Client: Which surface of the target does this minibinder cover? The target is a phosphotyrosine protein phosphatase I domain-containing protein from Pseudomonadota.

Target: MSPVPNVLFVSVENALRSQLAEACLRHVSKGRFNAFSCGMPGRVAPTVSPVALEVLHRAGMPIARLSPKSWDLFRVSGPTRMDFVISLDAETASEHPAWASQPELALWSYPPLLWTLTPITNRERRAEQVLLSLQRRIELLVSLHAKVKHRSELRSDLRDLAYM

Starting binder: GKIDYRLLTPKEQKVFSKAQPNFIRKLIEIFIEENPDIPYDPGAETYSRDFLSDFIASFFDFAFLNQ

Here is the predicted structure of the unmutated complex.
């Protein structure tokens, strides 16, 4: 029987965007995917963004397993092999290490949220827009996975989801 | 059915041309399965513009893509 695919979402700090994606895939896929996230060593935030936690809570997506972590856990010698690695920004797409196994790679670009002088509700609104966009791509990924006969057919679909 | 690309806006054409044809076809199949109340002619060779508009609105966020 086919193993459940492992999906790794990557963003520089692993505080907001990749945490939203991890939580969303875990929730939406209902066990059909295993979801993970990570960030760049030395750039990883100390905690998950409170904005991410609030937006996920309002969306009804569990947050209990979320923590910022370094991509070093997923390198070639790491214990868990990833089937798909999805970078959420160009910096992590270009600077990532060699991953354990040879996962299929995609870039789903989500520009960093601007935390300038905006009120907290505008930051939450922006993060909510990012979550909604991630959710649409993730729901399609899950649906496309159900339609393929072999996991390799999903690799081009993973990259094509970036064009949405 | 087939997509008549002449019915697409230039922005839609650009997005659709980047993706593999099988990807777009699978998305349309998902859209039909999830929206049984939206009419379309299964015997027609191509999808109508109205059908394509509903499909595109459901799956694509062109405002977000232009950031």

Consultant: A mostly helical patch near the target's C-terminus, where Leu140, Leu144, Leu161, Tyr163 and Met164 lie among charged Arg136, Lys147, Asp157 and Asp160. All structures and binding changes here are computed, not measured.

Client: Is E29T predicted to make the binder engage more strongly?

Consultant: No, about as strongly. Binder Glu29, in helix 2, forms a salt bridge with target Lys147, while threonine makes no lasting contact. That bridge appears dispensable.

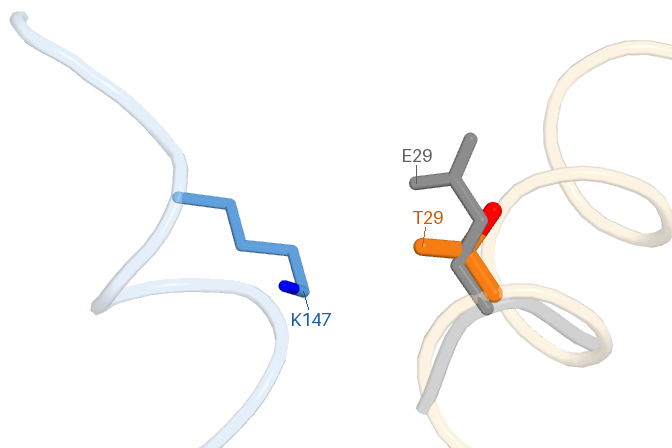
E29T beside target Lys147, with the old side chain gray, the new one orange and the target blue. In every panel, a dashed line is a polar contact in that particular model; the text goes by what most predictions agree on, which may be fewer bonds.

Client: Should I worry that L65I might wreck binding?

Consultant: No, predicted binding is unchanged. In this binder loop, isoleucine keeps leucine's contact with target Met164 and adds Tyr163, without evident benefit.

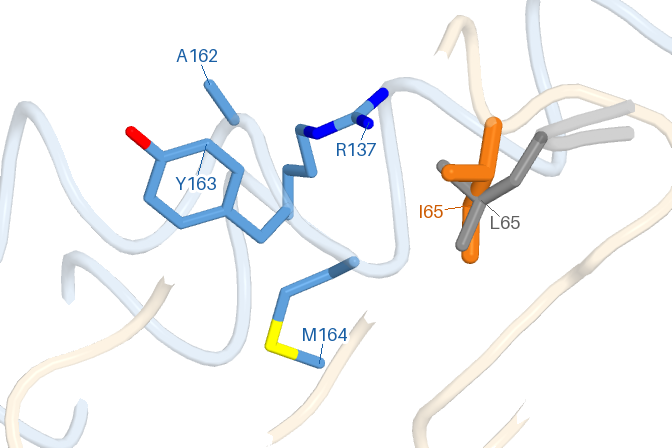
L65I with target Arg137, Ala162, Tyr163 and Met164.

Client: Does the L65M variant retain less affinity?

Consultant: No, its predicted affinity is similar. Methionine gives up target Met164, and binder Val15 leaves target Tyr163, so neither contact seems essential.

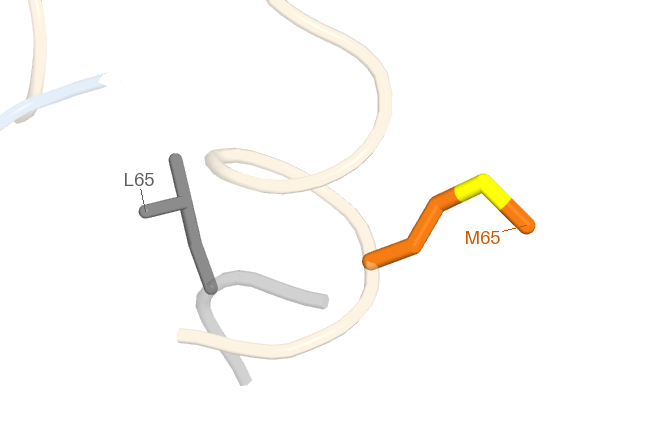
L65M, with the old binder laid onto the new pose.

Client: Is L65K favourable?

Consultant: It is predicted to be neutral. Lysine also loses target Met164, suggesting this position need not be hydrophobic. The starting design remains the incumbent, our best so far.

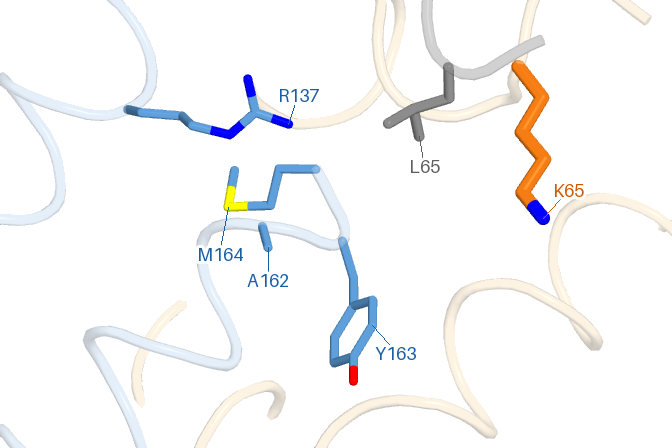
L65K with target Arg137, Ala162, Tyr163 and Met164.

Client: Will L27I strengthen binding?

Consultant: Yes, stronger binding is predicted, and this variant becomes the incumbent. Both side chains reach from helix 2 to target Leu140 and Met164. Isoleucine, branching nearer the backbone, may fit better, but the contacts alone don't explain the gain.

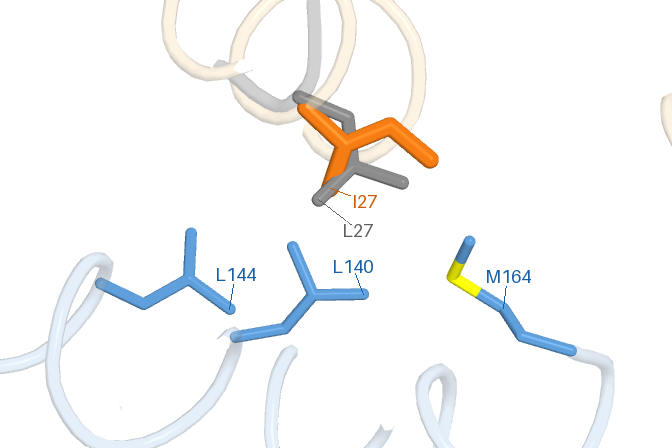
L27I with target Leu140, Leu144 and Met164.

Client: Could F64Y spoil binding?

Consultant: It is expected to leave binding alone. In the incumbent, binder loop residue Phe64 has no stable partner, and tyrosine only grazes target Arg137.

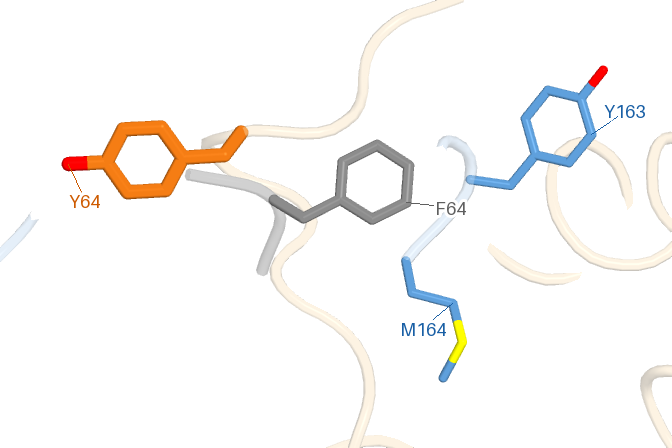
F64Y with target Tyr163 and Met164.

Client: Does N66D cost affinity?

Consultant: No, modelled affinity stays about level. Neither asparagine nor aspartate holds onto the target from this loop position.

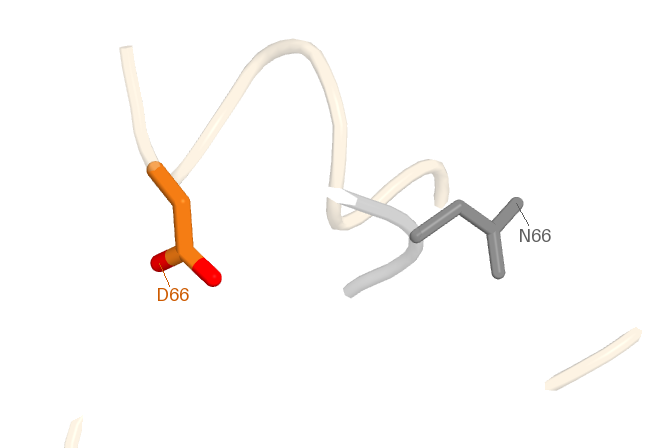
N66D, with the old binder superimposed on the new pose.

Client: Is S58Q a useful substitution?

Consultant: Neither useful nor harmful, by prediction. Binder Ser58, in helix 3, has a backbone hydrogen bond with target Arg136. Glutamine merely brushes that residue, so the bond seems to matter little.

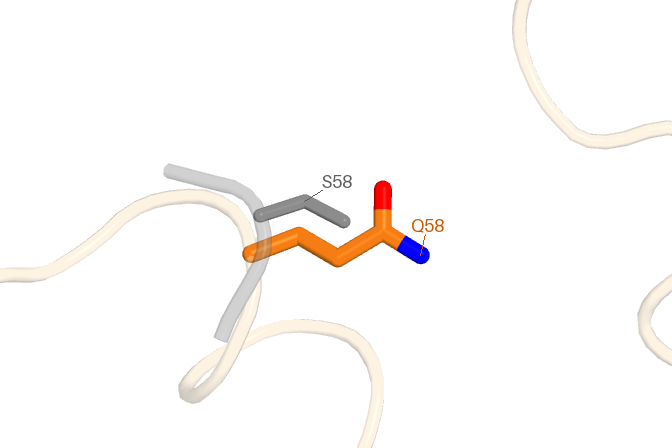
S58Q in close-up.

Client: Will E33R give a tighter hold?

Consultant: No, the predicted hold is similar. A salt bridge from helix 2 to target Lys147 gives way to neighbouring positive charges, and binder Ile30 loses touch with that lysine. Perhaps these flexible side chains let water soften the repulsion.

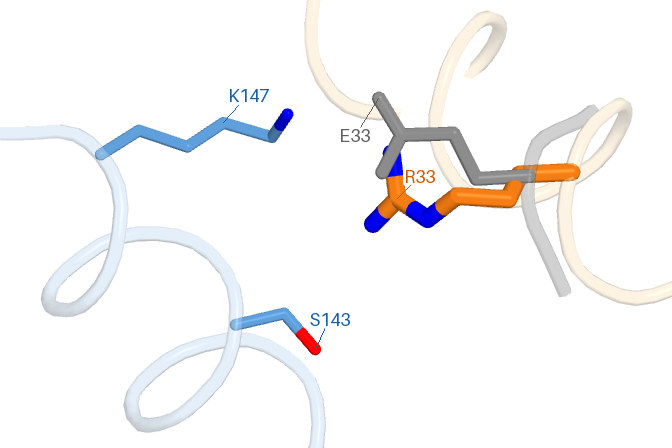
E33R with target Ser143 and Lys147.

Client: Is F62H cause for concern?

Consultant: No, computed binding is about the same. Neither ring makes a persistent target contact from this loop. The incumbent still carries only L27I.

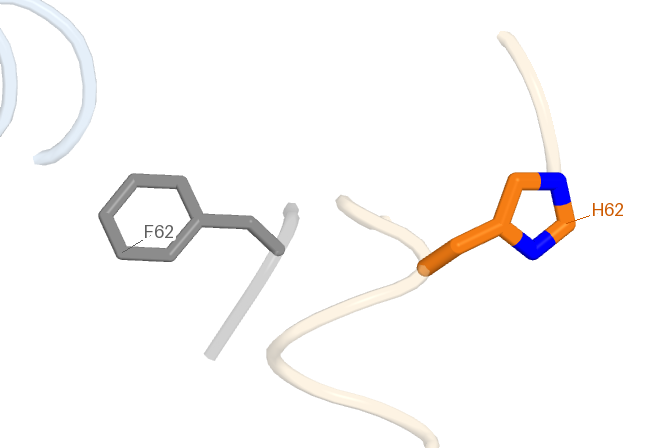
F62H, with the old binder overlaid on the new pose.

Client: Does F23W retain less affinity than the incumbent?

Consultant: Yes, far less is predicted. Binder Phe23, in helix 2, nestles against target Asp157, Asp160, Leu161 and Met164. The larger tryptophan may not fit, though the variant cannot be placed reliably, leaving its contacts unknown.

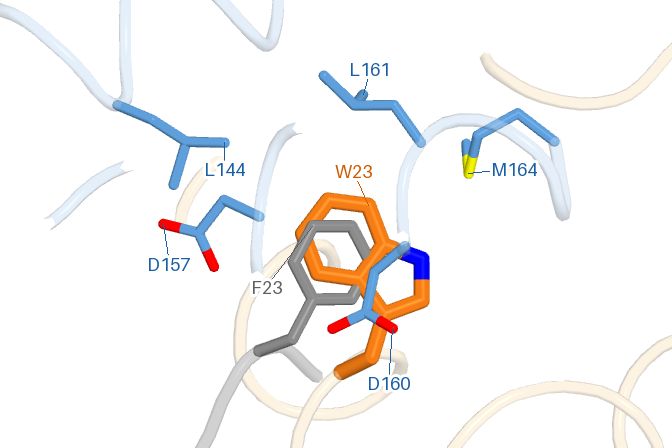
F23W with target Leu144, Asp157, Asp160, Leu161 and Met164.

Client: Does F59N favour binding?

Consultant: Yes, the prediction is favourable, and it joins L27I in the incumbent. Binder Phe59, in helix 3, rests on target Leu140 and Met164. Asparagine keeps the Met164 contact and hydrogen-bonds to target Arg136. That arginine also gains a salt bridge with binder Glu34 while losing its backbone bond with binder Ser58. The new polar pairings plausibly outweigh the lost packing.

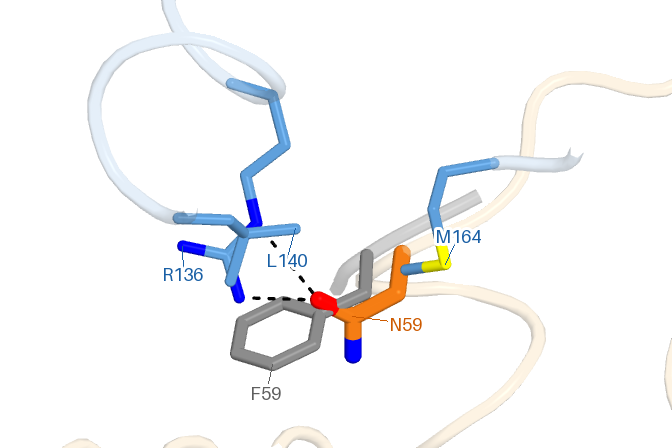
F59N with target Arg136, Leu140 and Met164.

Client: Will A19Q let the binder engage more strongly?

Consultant: No, far less strongly, by prediction. Binder Ala19 sits in a loop against target Asp160. With glutamine, no trustworthy bound arrangement emerges, so contacts cannot supply a reason.

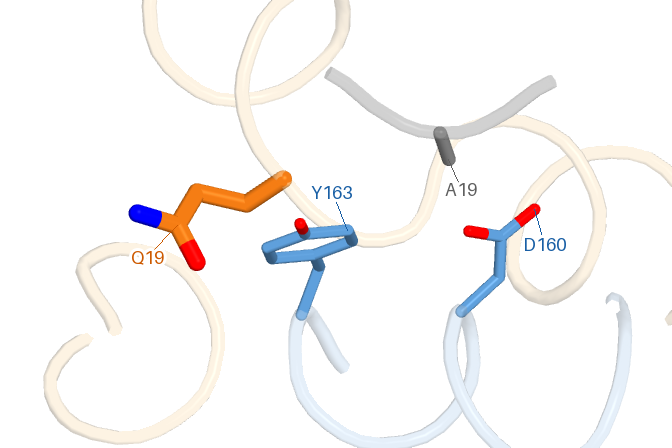
A19Q laid onto the earlier design's pose, with target Asp160 and Tyr163.

Client: Should I worry about E29L?

Consultant: Yes, binding is predicted to worsen greatly. Binder Glu29 now only skims target Lys147, and leucine finds no partner. Binder Phe23 loses target Leu144 and binder Phe64 loses target Ser133, although binder Asp61 gains a backbone bond to target Tyr163. Since threonine is tolerated in the starting design, the trouble may be leucine shifting the fit rather than the missing charge.

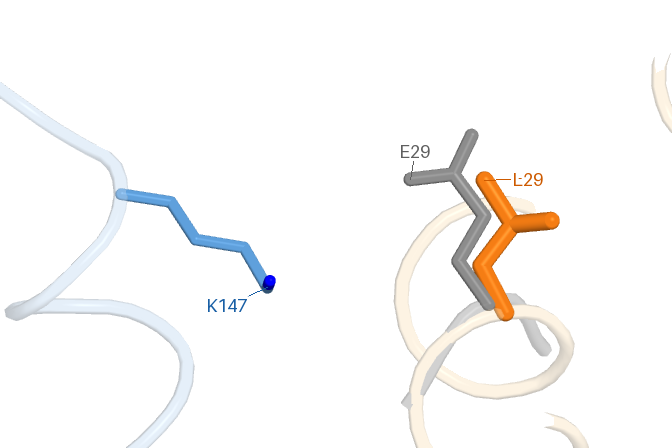
E29L with target Lys147.

Client: Does the Y40K variant hold less affinity?

Consultant: Yes, much less in the prediction. Neither loop residue has a steady target contact, yet the interface rearranges. Binder Glu34 trades its bridge to target Arg136 for a hydrogen bond to Ser143, while binder Phe23 and Ile30 lose target Leu144 and Leu140, respectively. New contacts from binder Asp61 and Phe64 to target Tyr163 don't compensate. Tyr40 may support the binder's own fold.

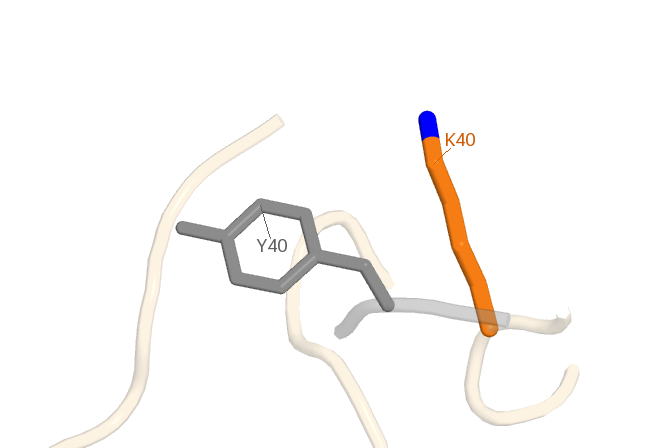
Y40K in close-up.

Client: Would you call A19M favourable?

Consultant: Yes, predicted binding improves, and the incumbent takes it on. Methionine keeps alanine's contact with target Asp160 and reaches Tyr163. Binder Phe60 leaves that tyrosine, while binder Asp61 gains a backbone-to-backbone hydrogen bond with target Met164. Given glutamine's result, the benefit probably comes from a nonpolar chain meeting the aromatic ring, rather than from length alone.

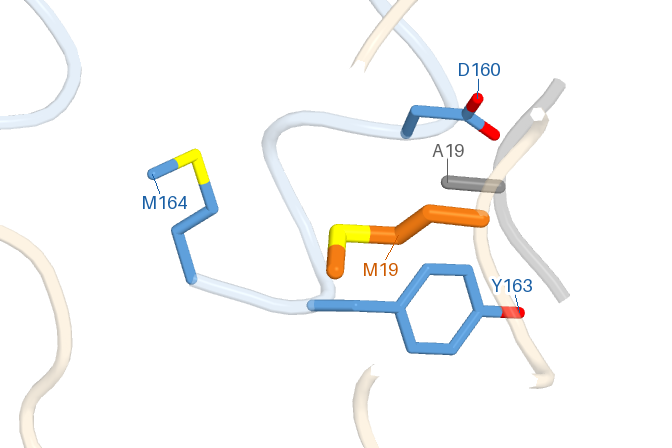
A19M with target Asp160, Tyr163 and Met164.

Client: Might F23R wreck binding?

Consultant: Yes, a large loss is predicted. Arginine forms salt bridges with target Asp157 and Asp160 and a hydrogen bond with Ser156, but abandons phenylalanine's packing against Leu144, Leu161 and Met164. Binder Lys26 also loses its bridge to target Asp157, although binder Met19 and Gln20 gain target Met164 and Ser156, respectively. Charge pairing apparently cannot replace the hydrophobic fit.

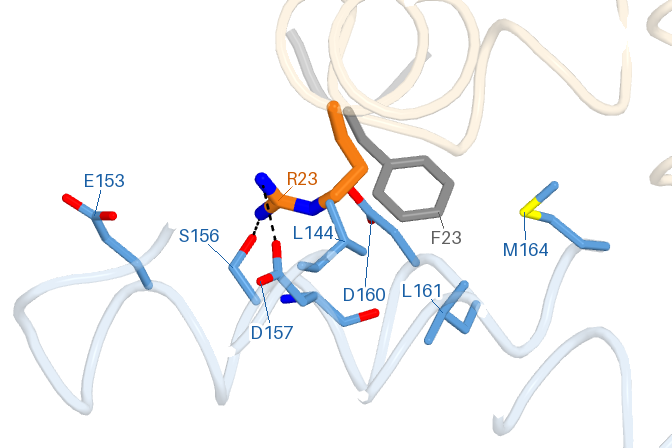
F23R amid target Leu144, Ser156, Asp157, Asp160, Leu161 and Met164.

Client: Does K26Q retain less affinity than the incumbent?

Consultant: Yes, predicted affinity falls. Glutamine still leans on target Leu144 from helix 2 but, being uncharged, loses lysine's salt bridge to Asp157, which likely explains the drop.

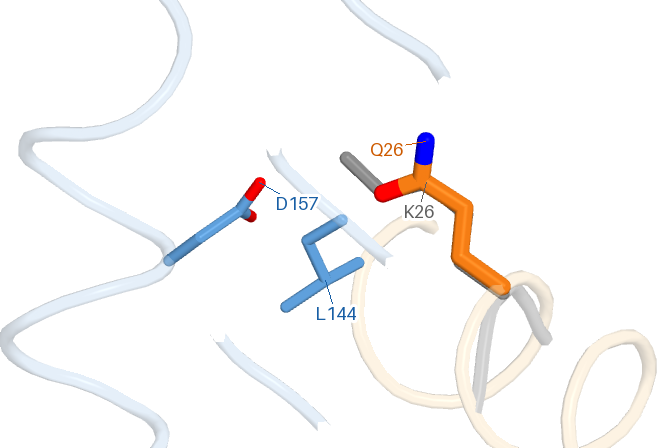
K26Q with target Leu144 and Asp157.

Client: Which design comes out best?

Consultant: The variant carrying A19M/L27I/F59N, which has a confidently modelled interface and is predicted to bind far better than the start.

Its sequence: GKIDYRLLTPKEQKVFSKMQPNFIRKIIEIFIEENPDIPYDPGAETYSRDFLSDFIASNFDFAFLNQ

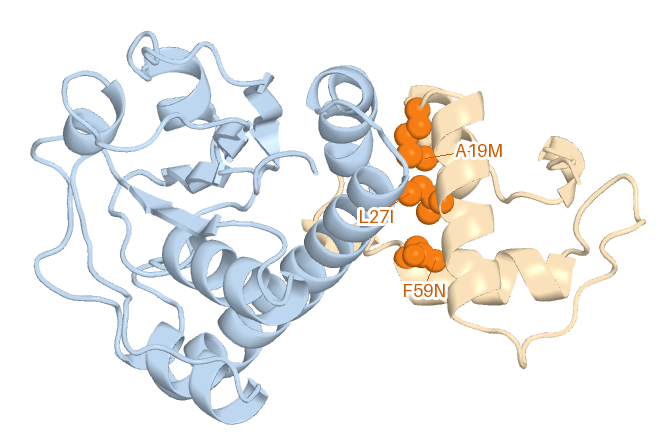
The whole final complex, target pale blue and binder pale orange, with the A19M/L27I/F59N side chains as orange spheres.

Client: So what does this target want from a binder?

Consultant: The predictions favour a hydrophobic centre, with binder Phe23, Ile27 and Ile30 covering target Leu140, Leu144, Leu161 and Met164, plus a flexible nonpolar side chain at binder position 19 reaching target Tyr163. Around it, they favour particular polar partners: a positive charge at binder position 26 for target Asp157, and binder Asn59 and acidic Glu34 for target Arg136.

Binder positions 33, 58, 62, 64, 65 and 66 tolerate the substitutions tried but gain nothing. The predictions argue against tryptophan or arginine at binder position 23, glutamine at 19 or 26, leucine at 29 and lysine at 40. Those last two suggest that a residue with little or no target contact is not automatically free to change.